A minibinder against an ASCH domain-containing protein

The surface covered by this binder lay mainly along the strands of an ASCH domain-containing protein, with neighbouring helix and loop residues completing the site. It offered a mixture of hydrophobic side chains, charged groups and exposed backbone. The binder, 92 residues long, met it with its second and third helices and the loop between them.

The target sequence: MNQKELIPNPEDRIMCVKVGKVKRENLYEMTRKYWKVDIIRARRATHVLAIVNGIVEEVYNPVDWKYTEDPKHIGRCEFLGVEDEHTTYIGKDVSAFYGKSQNPVKYINM

The starting binder: DDDKRELRRILKYLERAHRRFLRRLRRLAKGPRKKKVKKAAERFGEYMEAVRQAIKEGRTSPERIARIMKRLIRKMERVLERIAKDDDDDDQ

A model of the two together, with the target as the first chain:
């Protein structure tokens, strides 16, 4: 097994979101919305990690979070963000941080 | 205070870069590129509004916005390059 476990930098406030088992086109759109999360806590995140099948596929730096306006997703949140070009997290395994949890969202250092 | 002054300075710089980006983007809006140009303009308008709101609401810092600005400007440049290249490649 050559995939290494995520080792988070202590300064990074990380929000992991499970976006599926297979990478799909438009990964950013799948990662940024529609999450049932505490928006105040979500706004603290410096990094949002898109998790596909336990692996970090992409990392985003959120610019801001808002409540989703679409009536089909009342009470859910979304962010606008940019890809983190300097990240070392892509390819890392986060399965240990989730354990047996069914929650698609996991926070690290926050 | 000093942070608010720095945030205003960063925002003005980013707004100038965004205006330059939109001008360059409009020059690419010929024939098959028009749809991609429209989507890019809308997307970066959303980013600019999100930055303005984060600053207005006091939800960010000069350090975070400076990092975000640098990445947004680089992304603008890459989008311009991609639109110019992809339309040439797909113009068969």

All structures and binding effects described here were predicted by computation, and none is an experimental finding. Each candidate carried one mutation in the parent sequence, meaning the best binder found up to that point.

With Tyr47→Gln, the predicted association of the binder with the target deteriorated sharply. In the binder's second helix, Tyr47 had rested against target Leu80, Gly81 and Val82 and formed a hydrogen bond to the Gly81 backbone. With glutamine, no reliable binding arrangement emerged. Glutamine can also form hydrogen bonds, so the likelier problem was the loss of a broad nonpolar surface.

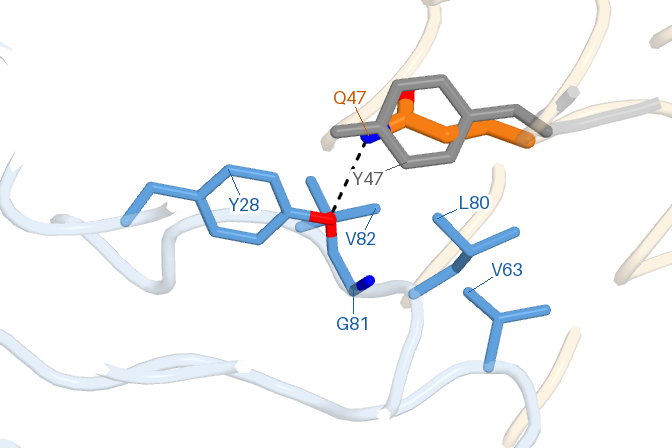
Binder Tyr47→Gln is shown with the old side chain in gray, the new one in orange, and target Tyr28, Val63, Leu80, Gly81 and Val82 in blue. In every panel, a dashed line is a polar contact in that particular model; a bond that most other predictions lack is treated as absent in the text.

In silico, Ala50→His greatly lowered the expected affinity. One turn further along the same helix, binder Ala50 had set its methyl group against target Leu80. The candidate could not be placed on the target with confidence, perhaps because a larger, polar ring did not fit there.

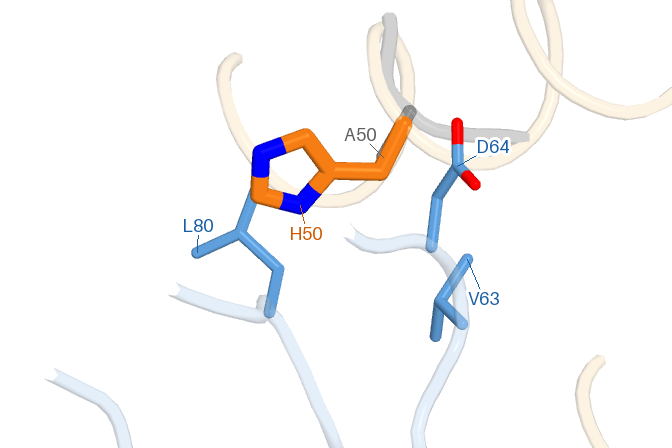
The Ala50→His candidate is laid onto the parent's pose, beside target Val63, Asp64 and Leu80.

It seemed that Glu46→Leu left predicted affinity lower. Binder Glu46, also in the second helix, had only grazed target Leu80. Leucine might look a natural partner for that residue, but the modelled complex became uncertain, and so slight an original contact did not explain the loss.

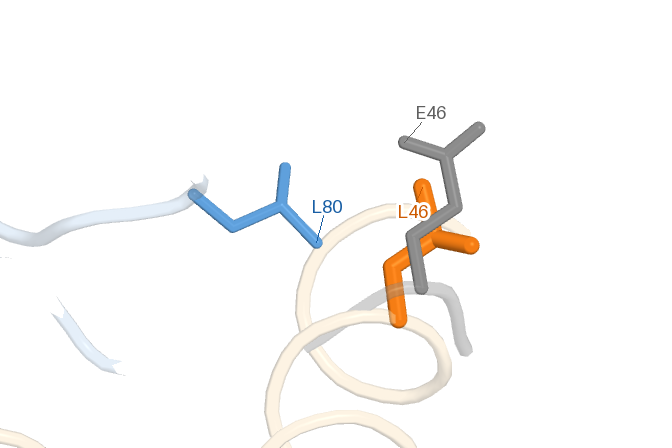
Binder Glu46→Leu is shown beside target Leu80.

With Arg59→Gln, the modelled association became much weaker. From the binder's loop, Arg59 had formed a salt bridge with target Asp64 and lain against target Arg43, despite their like charges. Neutral glutamine could not form that bridge, which may have been part of why the candidate had no dependable pose.

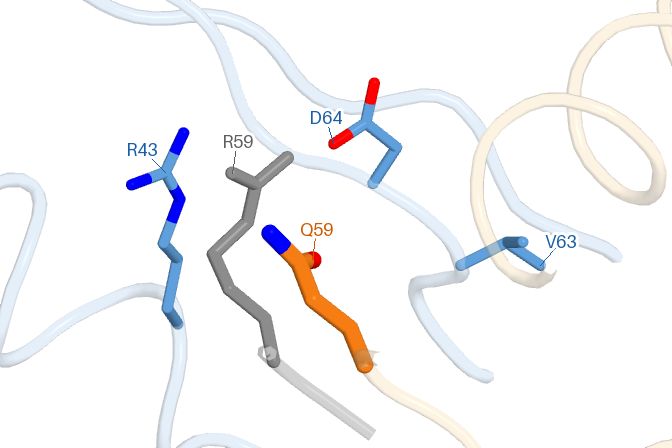
Binder Arg59→Gln is shown with target Arg43, Val63 and Asp64.

In silico, Tyr47→Leu raised the expected affinity, and this candidate became the parent sequence. Leucine gave up the tyrosine's hydrogen bond but kept the packing against target Leu80, Gly81 and Val82. Binder Arg43 now bonded to the Gly81 backbone instead and leaned on target Tyr28. Elsewhere, binder Arg71 shifted its packing from target Val82 to Asn61, and binder Arg74 lost its salt bridge with target Glu85. Set beside the glutamine result, this suggested that position 47 needed hydrophobic bulk more than a hydrogen bond of its own.

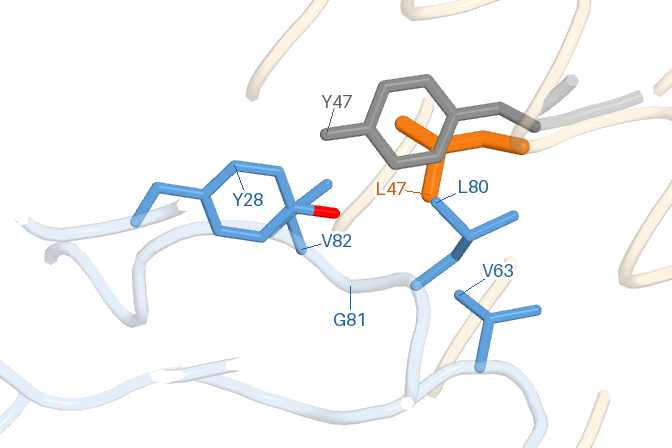
Binder Tyr47→Leu is shown among target Tyr28, Val63, Leu80, Gly81 and Val82.

With Arg71→Thr, the predicted association seemed to hold, and the parent was kept. In the binder's third helix, Arg71 had touched and hydrogen-bonded to target Asn61 and formed a salt bridge with target Asp84. Threonine exchanged these for contact with target Val82, while binder Ala54 left target Asp64 and binder Arg64 moved away from the like charge of target Arg13. The polar contacts at position 71 were apparently replaceable.

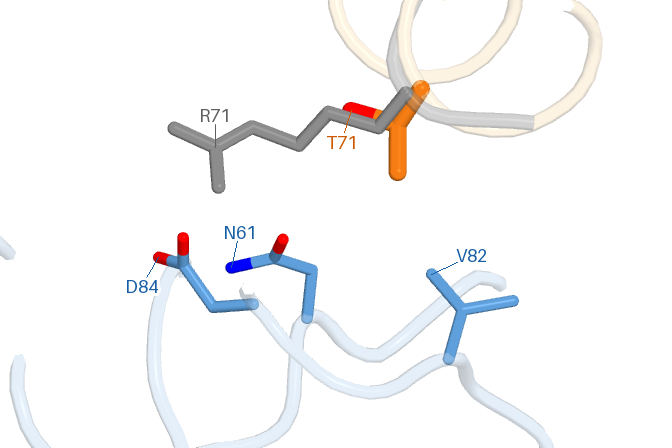
Binder Arg71→Thr is shown with target Asn61, Val82 and Asp84.

In silico, Arg67→Leu made little difference to the expected affinity and was not adopted. This third-helix arginine had merely brushed target Thr46, and leucine found no lasting partner. A hydrophobic side chain generally adds little unless it has a surface to cover.

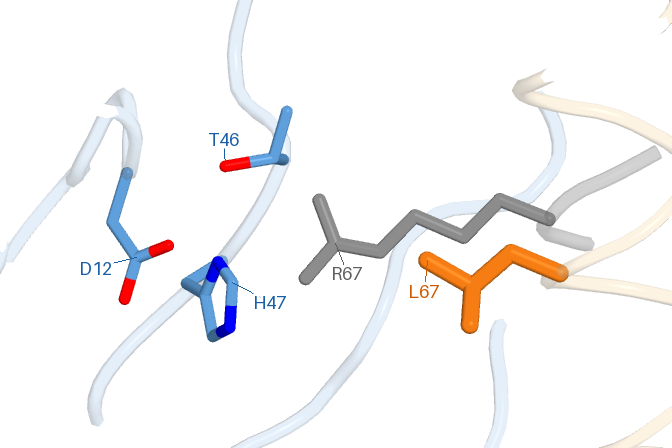
Binder Arg67→Leu is shown with target Asp12, Thr46 and His47.

It appeared that Ala54→Phe left computed affinity far lower. Binder Ala54, in the second helix, had sat against target Asp64, and with phenylalanine no convincing complex was found. The ring may have crowded that aspartate, which was also the salt-bridge partner of binder Arg59.

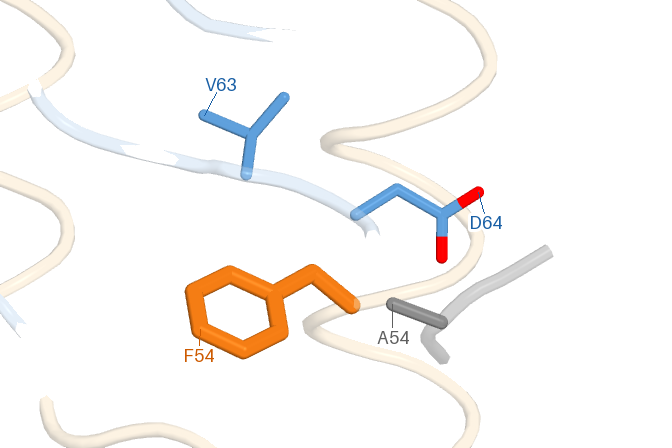
Binder Ala54→Phe is shown beside target Val63 and Asp64.

With Arg59→Glu, the modelled association deteriorated. The binder took up a different pose, in which the loop residue no longer met target Arg43 and Asp64 and instead lay near the like charge of target Glu69. Reversing the charge would have turned attraction to Asp64 into repulsion, a plausible reason for the move.

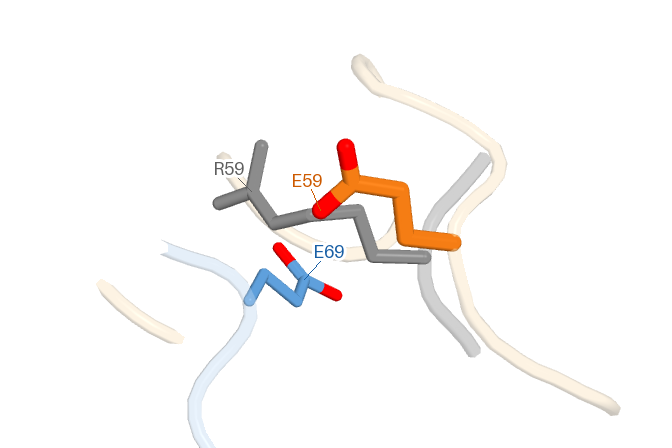
Binder Arg59→Glu is shown near target Glu69, with the parent laid onto the candidate's pose.

In silico, Arg59→Lys cut the expected affinity severely. Lysine kept the positive charge that had paired with target Asp64, yet the binder's placement became uncertain. Charge alone therefore seemed insufficient. Arginine's longer reach and flat guanidinium group may have been needed to bridge to Asp64 while lying against target Arg43.

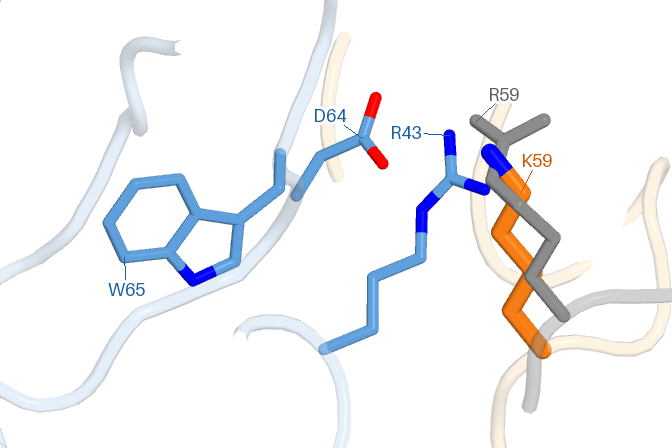
Binder Arg59→Lys is shown with target Arg43, Asp64 and Trp65.

It seemed that Arg71→Ile left predicted affinity higher, and the mutation joined Leu47 in the parent sequence. Isoleucine stayed against target Asn61, without the hydrogen bond or the salt bridge to target Asp84. Binder Arg67 settled onto target Thr46, while binder Ala50 lost contact with target Val63 and Leu80, and binder Ala54 with target Asp64. Since the similarly branched but smaller, polar threonine had only matched arginine, nonpolar packing was a reasonable explanation for the gain.

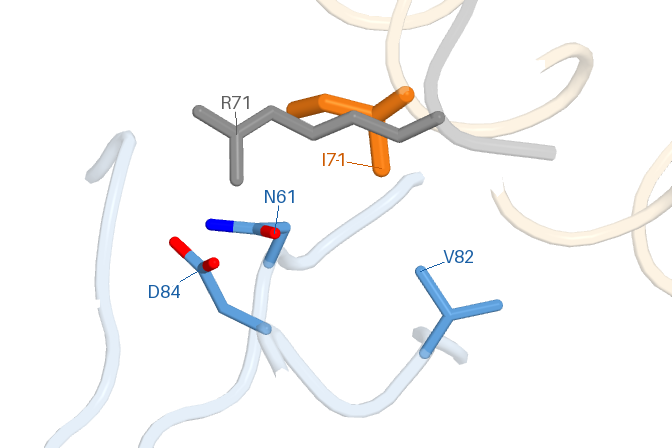
Binder Arg71→Ile is shown with target Asn61, Val82 and Asp84.

With Arg59→Pro, the computed association weakened. Proline made no persistent contact in place of those with target Arg43 and Asp64. Binder Glu57 formed a salt bridge with target Arg43 and binder Ala50 regained its contacts, but binder Leu47 left target Leu80 and binder Arg67 left target Thr46. The new interactions apparently did not make up for the old.

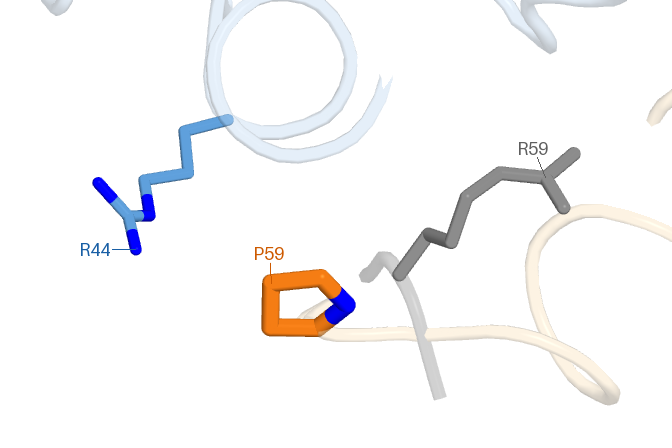
Binder Arg59→Pro is shown near target Arg44, with the parent laid onto the candidate's pose.

In silico, Arg59→Glu, now made in the parent containing Ile71, again lowered the expected affinity. Glutamate only skimmed target Arg43 and Arg44, and the bridge to target Asp64 was gone. Binder Glu57, Ala50 and Arg67 changed their contacts as they had with proline. Every replacement for Arg59 had thus fared worse, although the contacts did not explain why glutamine and lysine cost more than glutamate and proline.

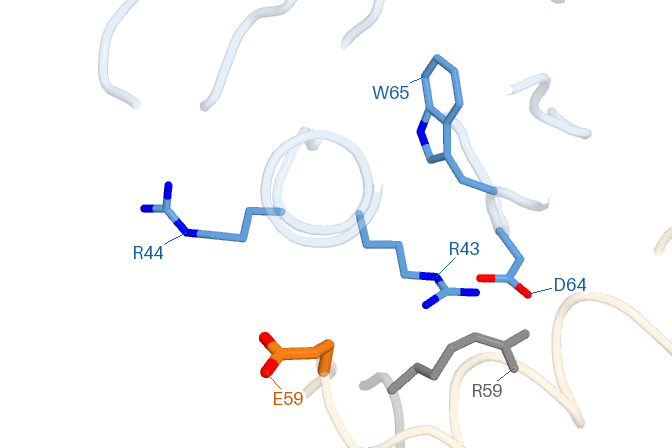
Binder Arg59→Glu is shown with target Arg43, Arg44, Asp64 and Trp65.

It appeared that Leu72→Val left modelled affinity lower. In the third helix, binder Leu72 had lightly touched target Val63 and Val82, whereas the shorter valine just reached Val82. Binder Ile71 moved from target Asn61 to Val82, binder Arg67 left target Thr46, and binder Ala50 returned to target Val63 and Leu80. Leucine may have helped to seat the helix, and valine is also generally less favorable in helices.

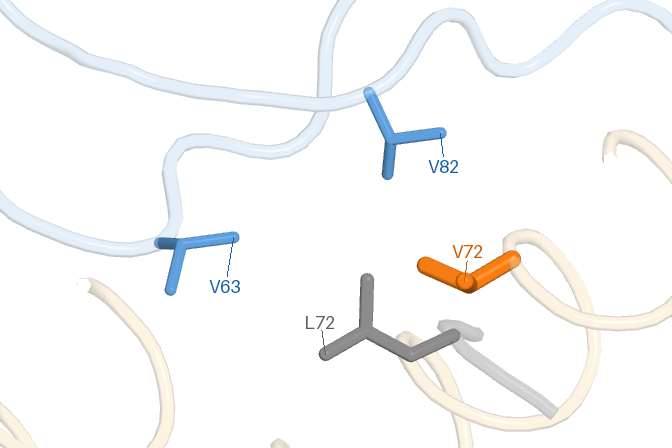
Binder Leu72→Val is shown beside target Val63 and Val82.

With Arg74→Ser, the predicted association held about level, and the parent stayed unchanged. Binder Arg74, in the third helix, had lain against target His86, while serine had no stable partner. Binder Arg67 traded its contact with target Thr46 for a hydrogen bond to target His47, and binder Ala50 again met target Val63 and Leu80. Either Arg74 contributed little or these adjustments offset its loss.

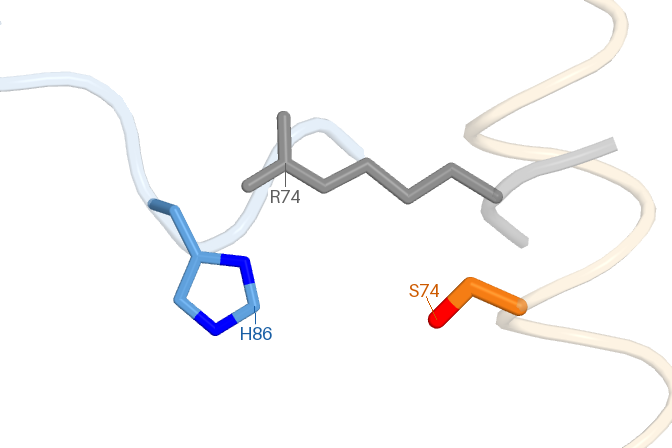
Binder Arg74→Ser is shown beside target His86.

In silico, Leu47→Val reduced the expected affinity. In this parent, binder Leu47 covered target Val63, Leu80, Gly81 and Val82, but valine made only glancing contact with Val63 and Gly81. Binder Ala50 and Ile71 gained contacts with target Val63 and Val82 respectively, while binder Arg67 left target Thr46. Position 47 seemed to need reach as well as hydrophobicity.

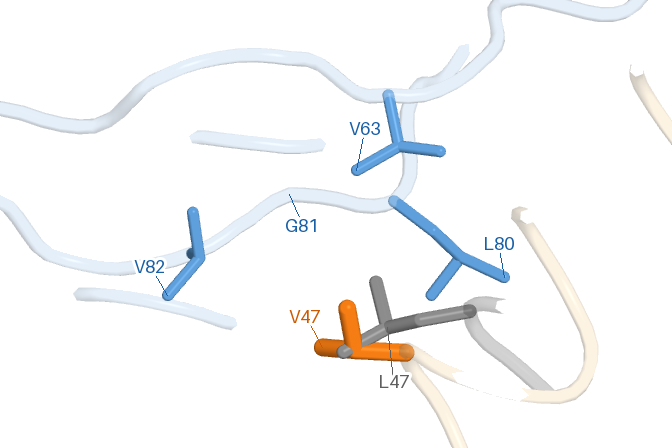
Binder Leu47→Val is shown among target Val63, Leu80, Gly81 and Val82.

It seemed that Leu72→Tyr left computed affinity lower. Despite its size, tyrosine scarcely met target Val82 and lost the light contact with target Val63. Binder Ala50, Arg67 and Ile71 rearranged as they had with valine at this position, and binder Arg43 lost its hydrogen bond to the backbone of target Gly81. With both a smaller and a larger residue disfavored, leucine's shape probably mattered more than its sparse contacts implied.

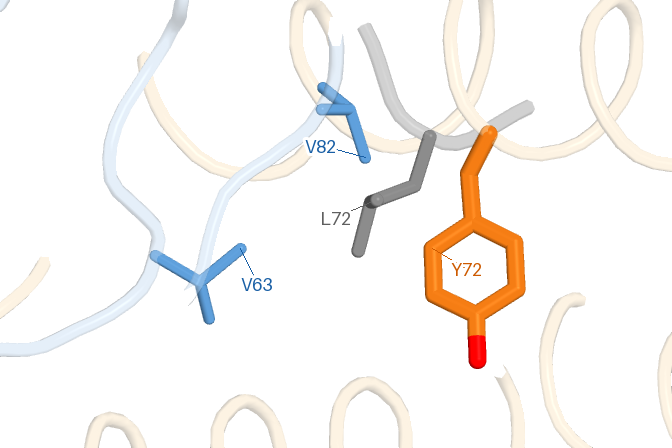
Binder Leu72→Tyr is shown beside target Val63 and Val82.

With Lys75→Trp, the predicted association improved greatly, and the mutation was carried forward. Binder Lys75, in the third helix, had rested on target Val82 and formed a salt bridge with target Glu85. Tryptophan kept the Val82 contact and replaced the bridge with a hydrogen bond to target Glu83. That glutamate also gained a salt bridge with binder Arg43 and, through its backbone, a hydrogen bond with binder Arg78. Binder Glu46 closed onto target Leu80, although binder Arg64 lost its bond to the backbone of target Ala45. The indole ring, a broad nonpolar face bearing a hydrogen-bond donor, plausibly suited a spot where valine adjoined glutamate.

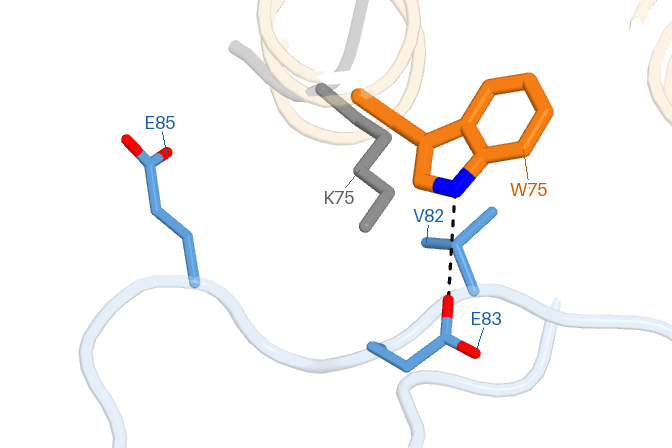
Binder Lys75→Trp is shown with target Val82, Glu83 and Glu85.

The best design overall combined Tyr47→Leu, Arg71→Ile and Lys75→Trp. It was predicted to bind far better than the starting binder, and its interface was modelled with confidence.

The final sequence: DDDKRELRRILKYLERAHRRFLRRLRRLAKGPRKKKVKKAAERFGELMEAVRQAIKEGRTSPERIARIMKILIRWMERVLERIAKDDDDDDQ

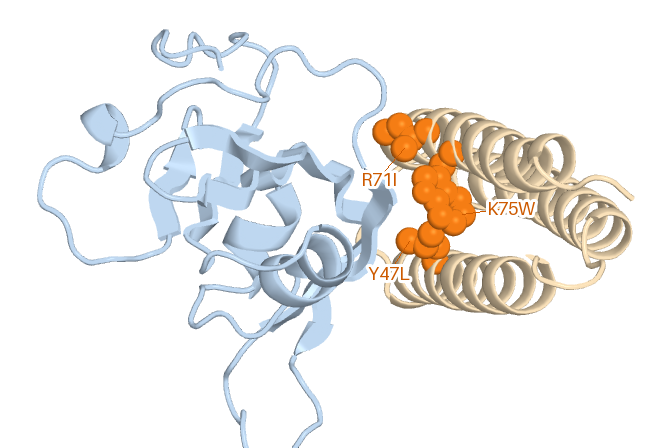
The whole final complex is shown with the target in pale blue, the binder in pale orange and the mutated side chains as orange spheres.

Taken together, the predictions favored a binder that covered the target's strands with well-fitted hydrophobic side chains. On the binder, this meant leucine at 47 over target Val63 and Leu80 to Val82, isoleucine at 71 against target Asn61, and tryptophan at 75 beside target Val82 and Glu83. Binder Ile68 also rested on target Val63, though it was never varied. Around this patch, the predictions favored arginine specifically at binder position 59, paired with target Asp64. Binder Arg43 and Arg78 added salt bridges to target Glu83 and Glu85 and bonds to the target backbone, but their individual worth was untested.

Binder positions 67 and 74 tolerated the replacements tried, whereas Glu46 and Leu72 were better left alone despite their modest contacts. The predictions argued against a polar glutamine or a short valine at 47, against bulky rings in place of the alanines at 50 and 54, and against replacing Arg59, even with a lysine of the same charge.